# Changes to a minibinder against an Erysipelotrichaceae nitroreductase family protein

Target sequence: MKFEKVLEGRRSIRQYKVAPVDHDVLKKLIKAASLAPSWKNSQCPRWYVITNDQMLQELKENALPPANQAKVEKAPCLIVACFEEKLSGIGNEPGVYANEAGEGWSYFDLGLAVENLCLEAYRQGLGTLIMGIRNEDVIRSVLKIPPAQKIVAVIAAGYPDADPKMPPRRKIKETTVFFD

Starting binder sequence: QRRYTSSDFKIFRIAGILAQATGDSTVLDLAVEKGPRSEAFRRKLEASLRAALEAGMPPEEVQELAEEAERLLR

Computed backbone of the complex, before any changes:
Amino acid sequence: MKFEKVLEGRRSIRQYKVAPVDHDVLKKLIKAASLAPSWKNSQCPRWYVITNDQMLQELKENALPPANQAKVEKAPCLIVACFEEKLSGIGNEPGVYANEAGEGWSYFDLGLAVENLCLEAYRQGLGTLIMGIRNEDVIRSVLKIPPAQKIVAVIAAGYPDADPKMPPRRKIKETTVFFD
Amino acid sequence: QRRYTSSDFKIFRIAGILAQATGDSTVLDLAVEKGPRSEAFRRKLEASLRAALEAGMPPEEVQELAEEAERLLR
Repeated sequence: MKFEKVLEGRRSIRQYKVAPVDHDVLKKLIKAASLAPSWKNSQCPRWYVITNDQMLQELKENALPPANQAKVEKAPCLIVACFEEKLSGIGNEPGVYANEAGEGWSYFDLGLAVENLCLEAYRQGLGTLIMGIRNEDVIRSVLKIPPAQKIVAVIAAGYPDADPKMPPRRKIKETTVFFD
Repeated sequence: QRRYTSSDFKIFRIAGILAQATGDSTVLDLAVEKGPRSEAFRRKLEASLRAALEAGMPPEEVQELAEEAERLLR
């Protein structure tokens, strides 16, 4: 599939078919995420990929609000996106951020990785949904995520049962200044 | 939850790729509703491979999917 088709075709999918995702495909998603650049190649993103039925049910029911539970009810996979604290954005002194963006560099690096993951999912025939409203404490307890990792988002992955239109995009002039 | 083999998971992947490439989810719907090895699915799969080529999927990619599908379904 051509790169332009992937960029244009990727969508947030809020309805999923009851069909499983091959483990090799999930590994390809994580591989694509790992190819994203990071601050000084610090590679702070951390991933928890869930296809176990009991764990999926627990997370959907107890870590997601009702509106998101409804959207991902049939999704066969959840991926929890985290970052290891104090890796990205660190300057020359251990544990000290290089500039005012601070921990924001960890979120920036994770965002690059997550978008790569979503683009590869589309190329593999999947849809995804990034969910930022989630119960951190439930996720950390169920998945036994170490305290040094910050939980950012839950990503559903599965075969789409919807064909949403591309949401509107602002014109380049509205968001961009060129200094020619 | 439905029971599928690892080979069935790979068949769903092929169906998903073809559904996105063609804009027609019927091949994936048939895999879900009738089974990934059903006669209805197999017939639609052949049509979907042709449609993907016509929709501009690179011929080598179409060939790779076709060869994998033949192996998985035999």

The target is a nitroreductase family protein from Erysipelotrichaceae, and the binder is a helical miniprotein of 74 residues. The site consists largely of target loops and neighboring helix residues: Lys17 to Val25, Tyr122 to Leu126, Tyr159 to Asp161, and the N-terminus. The binder's first helix supplies most of the contacts, while its second helix lies against target Lys17 and Tyr159.

All structures and shifts in binding described here are computed, not measured in the lab. Each mutant is made from the running best and compared with it, beginning with the starting design.

## Around the target's Lys17 to Pro20 loop

Val32→Asp, in the binder's second helix, is expected to reduce affinity sharply. Valine rests against target Lys17, whereas the mutant has no reliable placement on the target. Aspartate could in principle pair with the lysine, but nonpolar contact with its long side chain may matter more. Val32 stays.

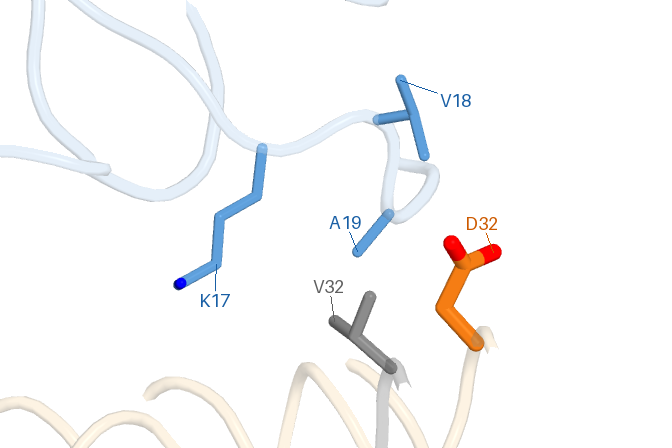
Binder Val32→Asp beside target Lys17, Val18 and Ala19, with the old side chain in gray, the new one in orange and target residues in blue. Each close-up shows one of several predicted models, with close polar atoms joined by dashes; some don't hold up in repeat predictions, and the text doesn't count them.

With Tyr4→Leu, in the binder's N-terminal loop, predicted affinity falls. Both side chains touch target Pro20. Elsewhere, binder Gln20 gains a hydrogen bond to the backbone of target Tyr122, and binder Val32 loses contact with target Lys17. Aromatic rings often stack well on proline, which may be what leucine lacks. Tyr4 is retained.

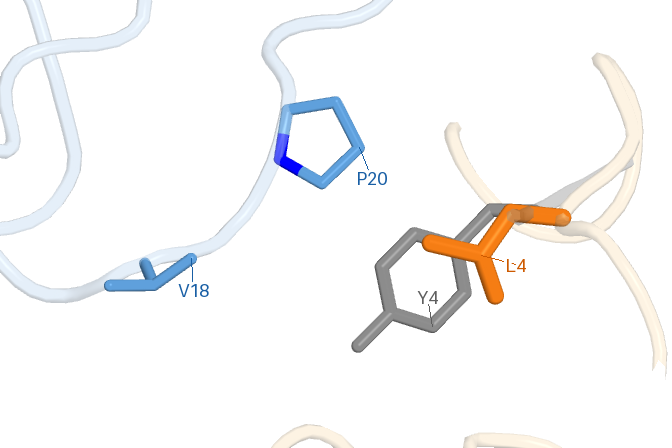
Binder Tyr4→Leu with target Val18 and Pro20.

Phe12→Gln, in the binder's first helix, is computed to be strongly unfavorable. The phenyl ring lies against target Ala19, Pro20 and Tyr159, and with glutamine no dependable bound arrangement emerges. A flexible, polar amide probably covers this largely nonpolar patch poorly. The change is dropped.

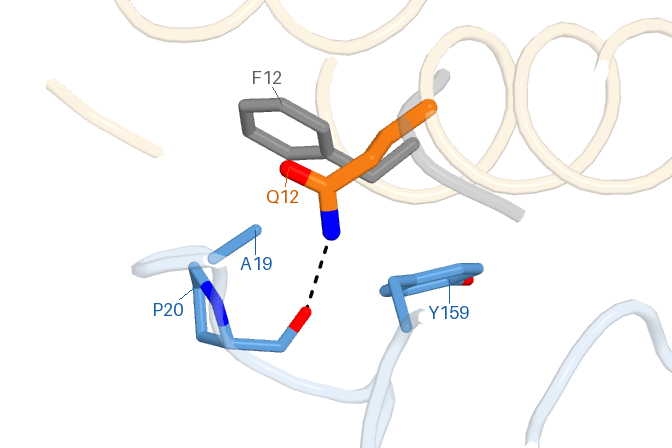
Binder Phe12→Gln with target Ala19, Pro20 and Tyr159.

Phe12→Tyr, at the same binder position, is expected to enhance affinity. Tyrosine keeps the ring's contacts with target Ala19, Pro20 and Tyr159. Its hydroxyl may suit a partly exposed edge of the patch, but no new hydrogen bond appears, so the contacts do not explain the gain. This mutant becomes the running best.

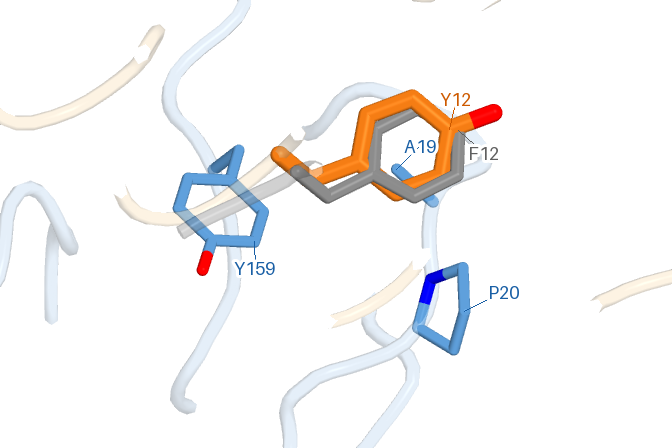
Binder Phe12→Tyr with target Ala19, Pro20 and Tyr159.

For binder Val32→Ile, predicted affinity falls steeply. Isoleucine still touches target Lys17 and also reaches target Ala19, while binder Tyr12 loses its own contact with that alanine. The extra carbon may crowd a surface that the ring already uses. The running best keeps valine.

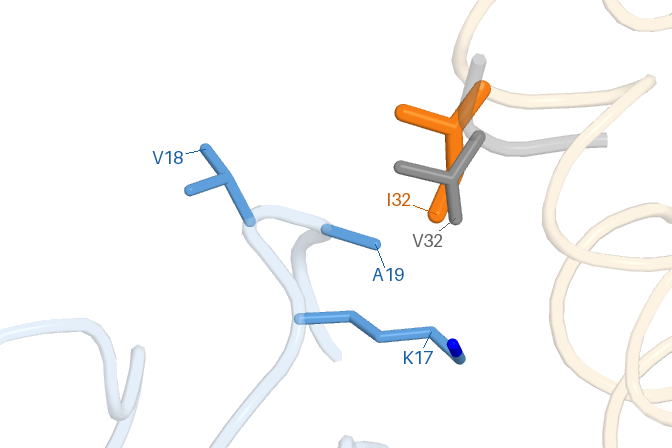
Binder Val32→Ile with target Lys17, Val18 and Ala19.

## The binder's second and third helices

Phe41→Ser, in the binder's third helix, is expected to reduce affinity greatly. Neither side chain makes a lasting contact with the target, so the interface offers no direct explanation. One possibility is that phenylalanine supports the binder's fold, and a small polar replacement leaves the contacting helices less firmly positioned. Phe41 stays.

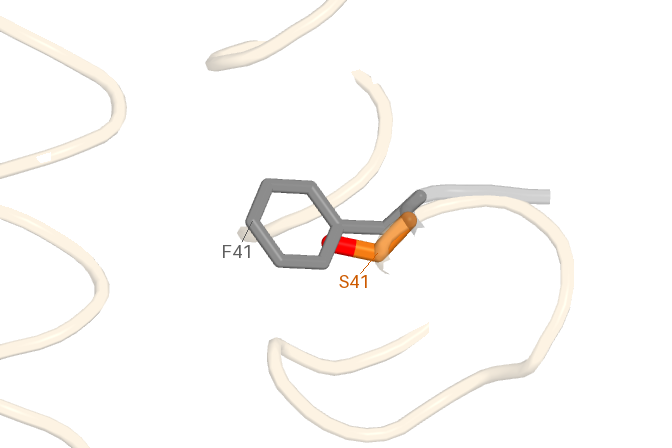
Binder Phe41→Ser, with no target residue near enough to be drawn.

Binder Val32→Asp, now made in the design carrying Tyr12, is computed to be highly unfavorable. As before, a design with valine against target Lys17 gives way to one that cannot be placed with confidence. The tyrosine evidently does not compensate, and the change is discarded.

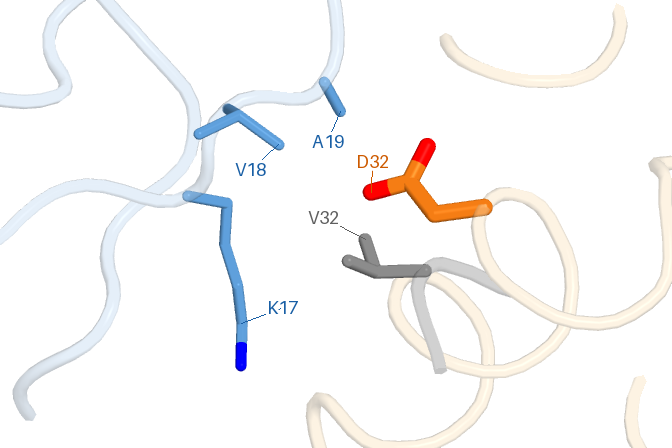
Binder Val32→Asp with target Lys17, Val18 and Ala19.

## The first helix, from target Tyr122 to Tyr159

With Gln20→Asn, in the binder's first helix, predicted affinity rises. Glutamine lies against target Tyr122 and Gly125 and hydrogen-bonds to the backbone of target Gly125 and Leu126. Asparagine preserves the packing and the Leu126 bond, but trades the Gly125 bond for backbone-mediated hydrogen bonding with Tyr122. The shorter amide seems to fit better where the target helix turns into a loop. Asn20 joins Tyr12 in the running best.

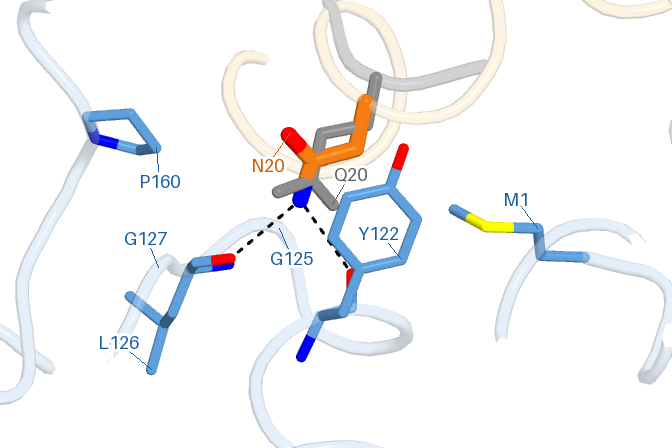
Binder Gln20→Asn with target residues including Tyr122, Gly125 and Leu126.

Binder Asn20→Phe is expected to reduce affinity by a wide margin. Asparagine bonds to the target backbone at Tyr122 and Leu126, while the mutant yields no trustworthy complex. A phenyl ring cannot make those hydrogen bonds and is probably too bulky for the space. Asn20 is kept.

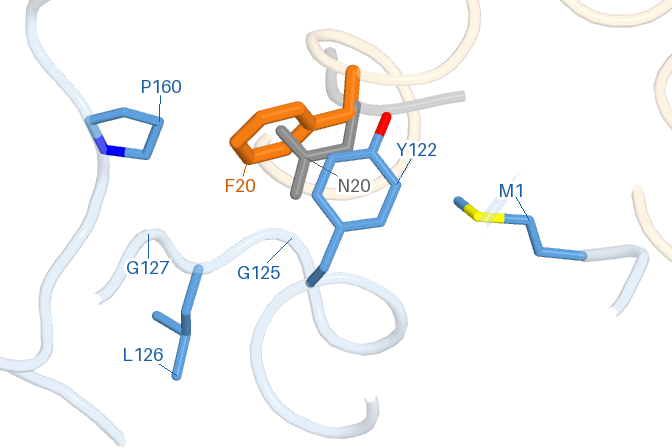
Binder Asn20→Phe with target residues including Tyr122, Gly125 and Leu126.

Gly16→Ala, one turn earlier in the same binder helix, brings a large fall in predicted affinity. Glycine only grazes target Gly125 and Tyr159, yet with alanine the binder's position becomes uncertain. The likely reading is that the helix passes too close to the target here to admit even a methyl group. Gly16 stays.

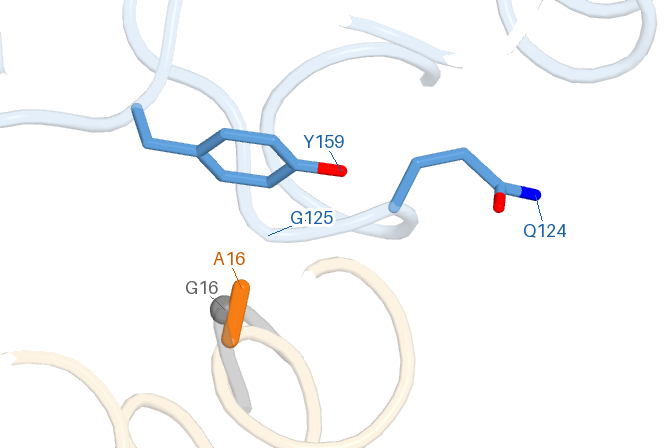
Binder Gly16→Ala with target Gln124, Gly125 and Tyr159.

Binder Tyr12→Trp is computed to be unfavorable. Tryptophan meets the same target residues as tyrosine, namely Ala19, Pro20 and Tyr159, so the contacts alone do not account for the loss. Taken with the other variants here, it suggests that a single aromatic ring matches the patch better than a fused ring or an amide. Tyr12 remains.

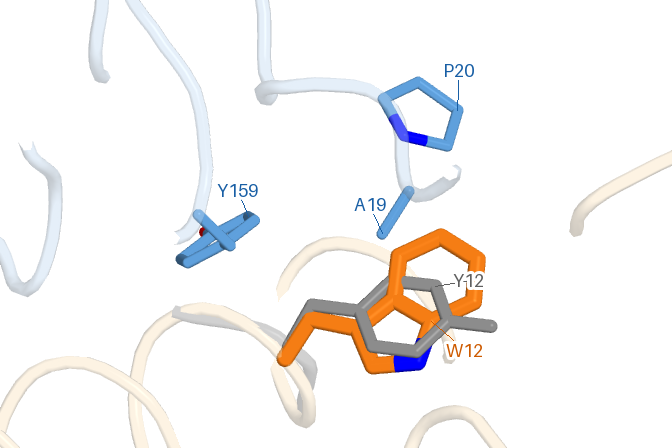
Binder Tyr12→Trp with target Ala19, Pro20 and Tyr159.

## Near target Met1

With Glu61→Trp, in the binder's fourth helix, predicted affinity falls. Glutamate hydrogen-bonds to the backbone of target Met1, whereas tryptophan leans on target Met1 and Arg123. Binder Pro58 loses contact with target Lys2, and binder Arg13 no longer sits near the like charge of target Lys28. The new packing and any eased repulsion apparently do not repay the lost interactions. Glu61 is retained.

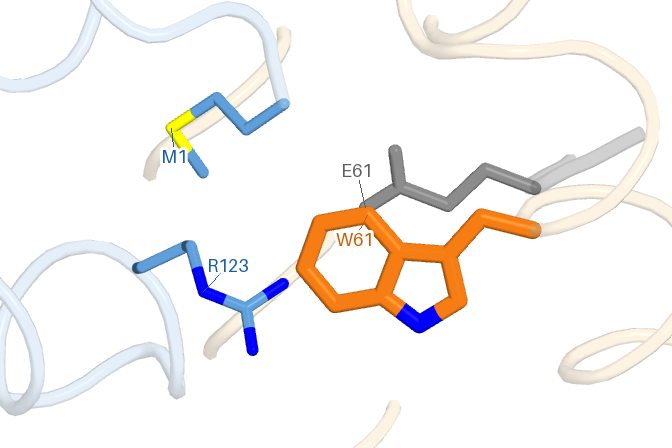
Binder Glu61→Trp with target Met1 and Arg123.

Binder Asn20→Arg is computed to be very unfavorable. Arginine still lies against target Tyr122 and Gly125, reaches target Met1, and bonds to the target backbone at Gly125 as well as Tyr122 and Leu126. Along the helix, however, binder Tyr12 loses contact with target Tyr159, and binder Arg13 loses its hydrogen bonds to target Gln124 and Tyr159. The long side chain may make its local contacts at the cost of displacing the helix. Asparagine stays.

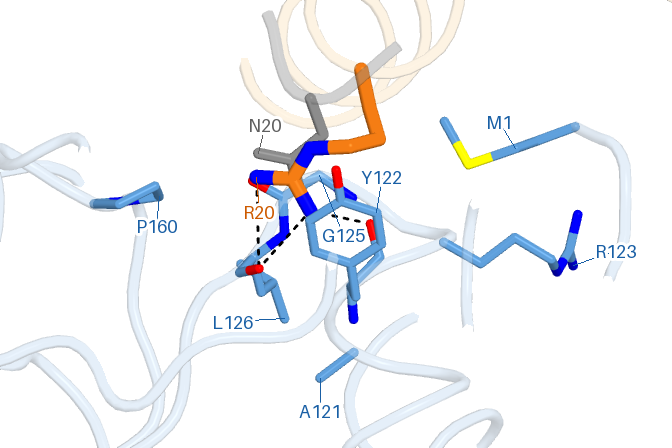
Binder Asn20→Arg with target residues including Met1, Tyr122, Gly125 and Leu126.

## Beside target Lys17 and Lys2

Binder Val32→Glu is expected to reduce affinity severely. Glutamate keeps valine's contact with target Lys17 and adds a salt bridge to it, but also comes close to the negative charge of target Asp161. Binder Tyr4 gains contact with target Ala19, while binder Tyr12 and Pro58 lose theirs with target Pro20 and Lys2, respectively. Repulsion and disturbed packing plausibly outweigh the salt bridge. The change is not kept.

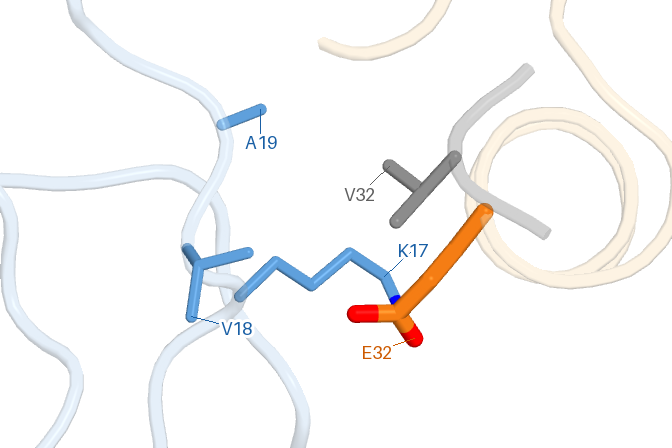
Binder Val32→Glu with target Lys17, Val18 and Ala19.

Gly56→Asp, in the loop before the binder's fourth helix, leaves predicted affinity about the same. Glycine scarcely reaches target Lys2, whereas aspartate touches it and forms a salt bridge. Charge pairs at the rim of an interface often add little because water competes for both partners, which may be the case here. The running best keeps Gly56.

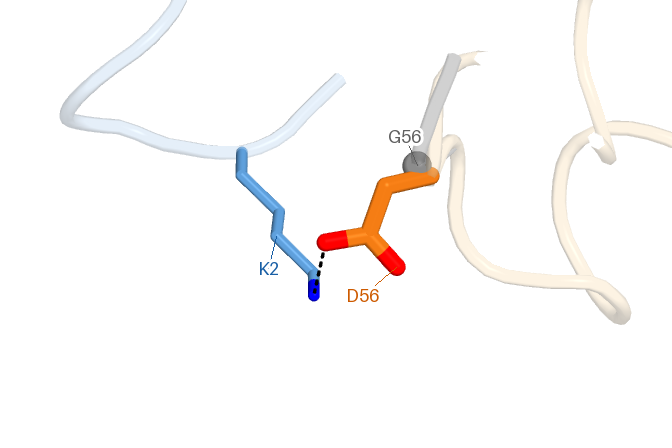
Binder Gly56→Asp with target Lys2.

## The contact faces of the first and second helices

Phe9→Ile, in the binder's first helix, is computed to be favorable. Isoleucine sits against target Pro20 and Asp22, just as phenylalanine does, and binder Ile17 gains a contact with target Gly125. The smaller hydrophobic side chain may let the helix settle more closely along the site. Ile9 is carried forward with Tyr12 and Asn20.

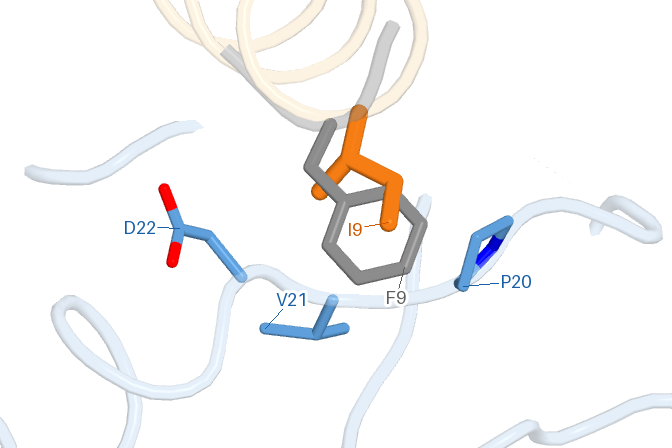
Binder Phe9→Ile with target Pro20, Val21 and Asp22.

For binder Val32→Ala, predicted affinity falls. Where valine rests on target Lys17, alanine only brushes it. Binder Tyr4 gains a hydrogen bond to the backbone of target Val18, but binder Tyr12 and Ile17 lose contact with target Pro20 and Gly125, respectively. Alanine appears too small for a position where isoleucine appears too large and acidic side chains fare poorly. Val32 stays.

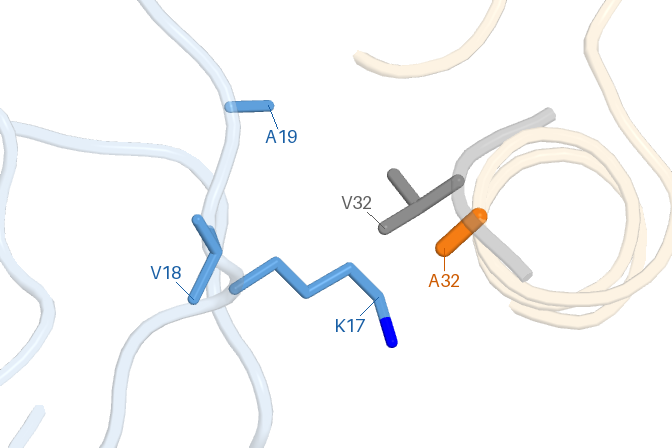
Binder Val32→Ala with target Lys17, Val18 and Ala19.

Binder Gly16→His is expected to reduce affinity drastically. Glycine makes only faint contact with target Gly125 and Tyr159, and the histidine mutant has no convincing placement. As with alanine, the result suggests that there is no room for a side chain. The running best is unchanged.

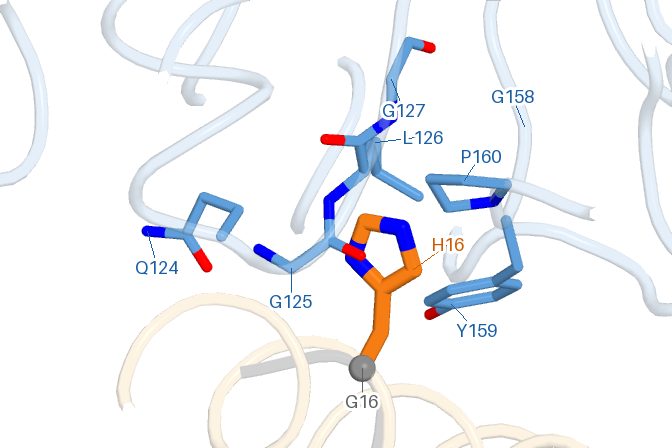
Binder Gly16→His, laid onto the earlier design's pose, with target residues including Gln124, Gly125 and Tyr159.

## The whole interface

The best design overall carries Phe9→Ile, Phe12→Tyr and Gln20→Asn. Its predicted affinity is far above that of the starting design, and its interface is modelled with confidence.

Final binder sequence: QRRYTSSDIKIYRIAGILANATGDSTVLDLAVEKGPRSEAFRRKLEASLRAALEAGMPPEEVQELAEEAERLLR

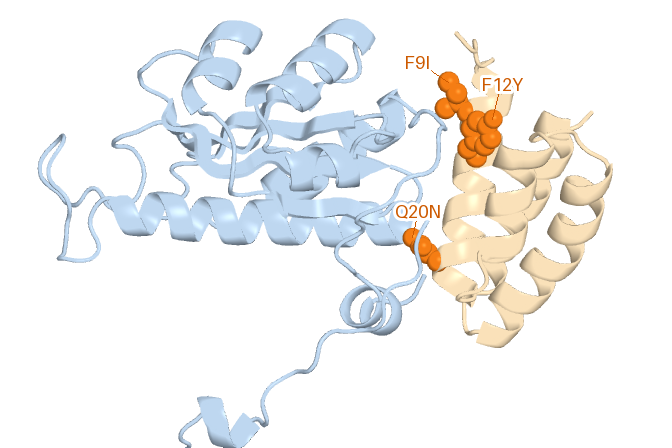
The whole final complex, with the target in pale blue, the binder in pale orange and the side chains that differ from the start as orange spheres.

Against this target, the predictions favor a closely seated first helix with side chains of well-matched size. On the binder, that means isoleucine at position 9 against target Pro20 and Asp22, and a single aromatic ring at position 12, preferably tyrosine, over target Ala19, Pro20 and Tyr159. It also means glycine at position 16 and a short amide at position 20 to bond with the target backbone at Tyr122 and Leu126.

Around that helix, the favored binder residues are Tyr4 on target Pro20, Val32 on target Lys17 and Glu61 at the backbone of target Met1, along with Phe41 away from the interface. Binder Lys10 and Asp29 form modelled salt bridges with target Asp22 and Lys17, while binder Arg13 adds hydrogen bonds and binder Ile17 and Leu28 add packing, although no mutant tests these positions.

The predictions argue against adding a side chain at binder position 16, a bulky or long residue at 20, glutamine or tryptophan at 12, and an acid or a change of size at 32. They also give little reason to pursue extra contacts for their own sake, since a new salt bridge or wider packing can leave predicted affinity unchanged, or lower it when other contacts are lost.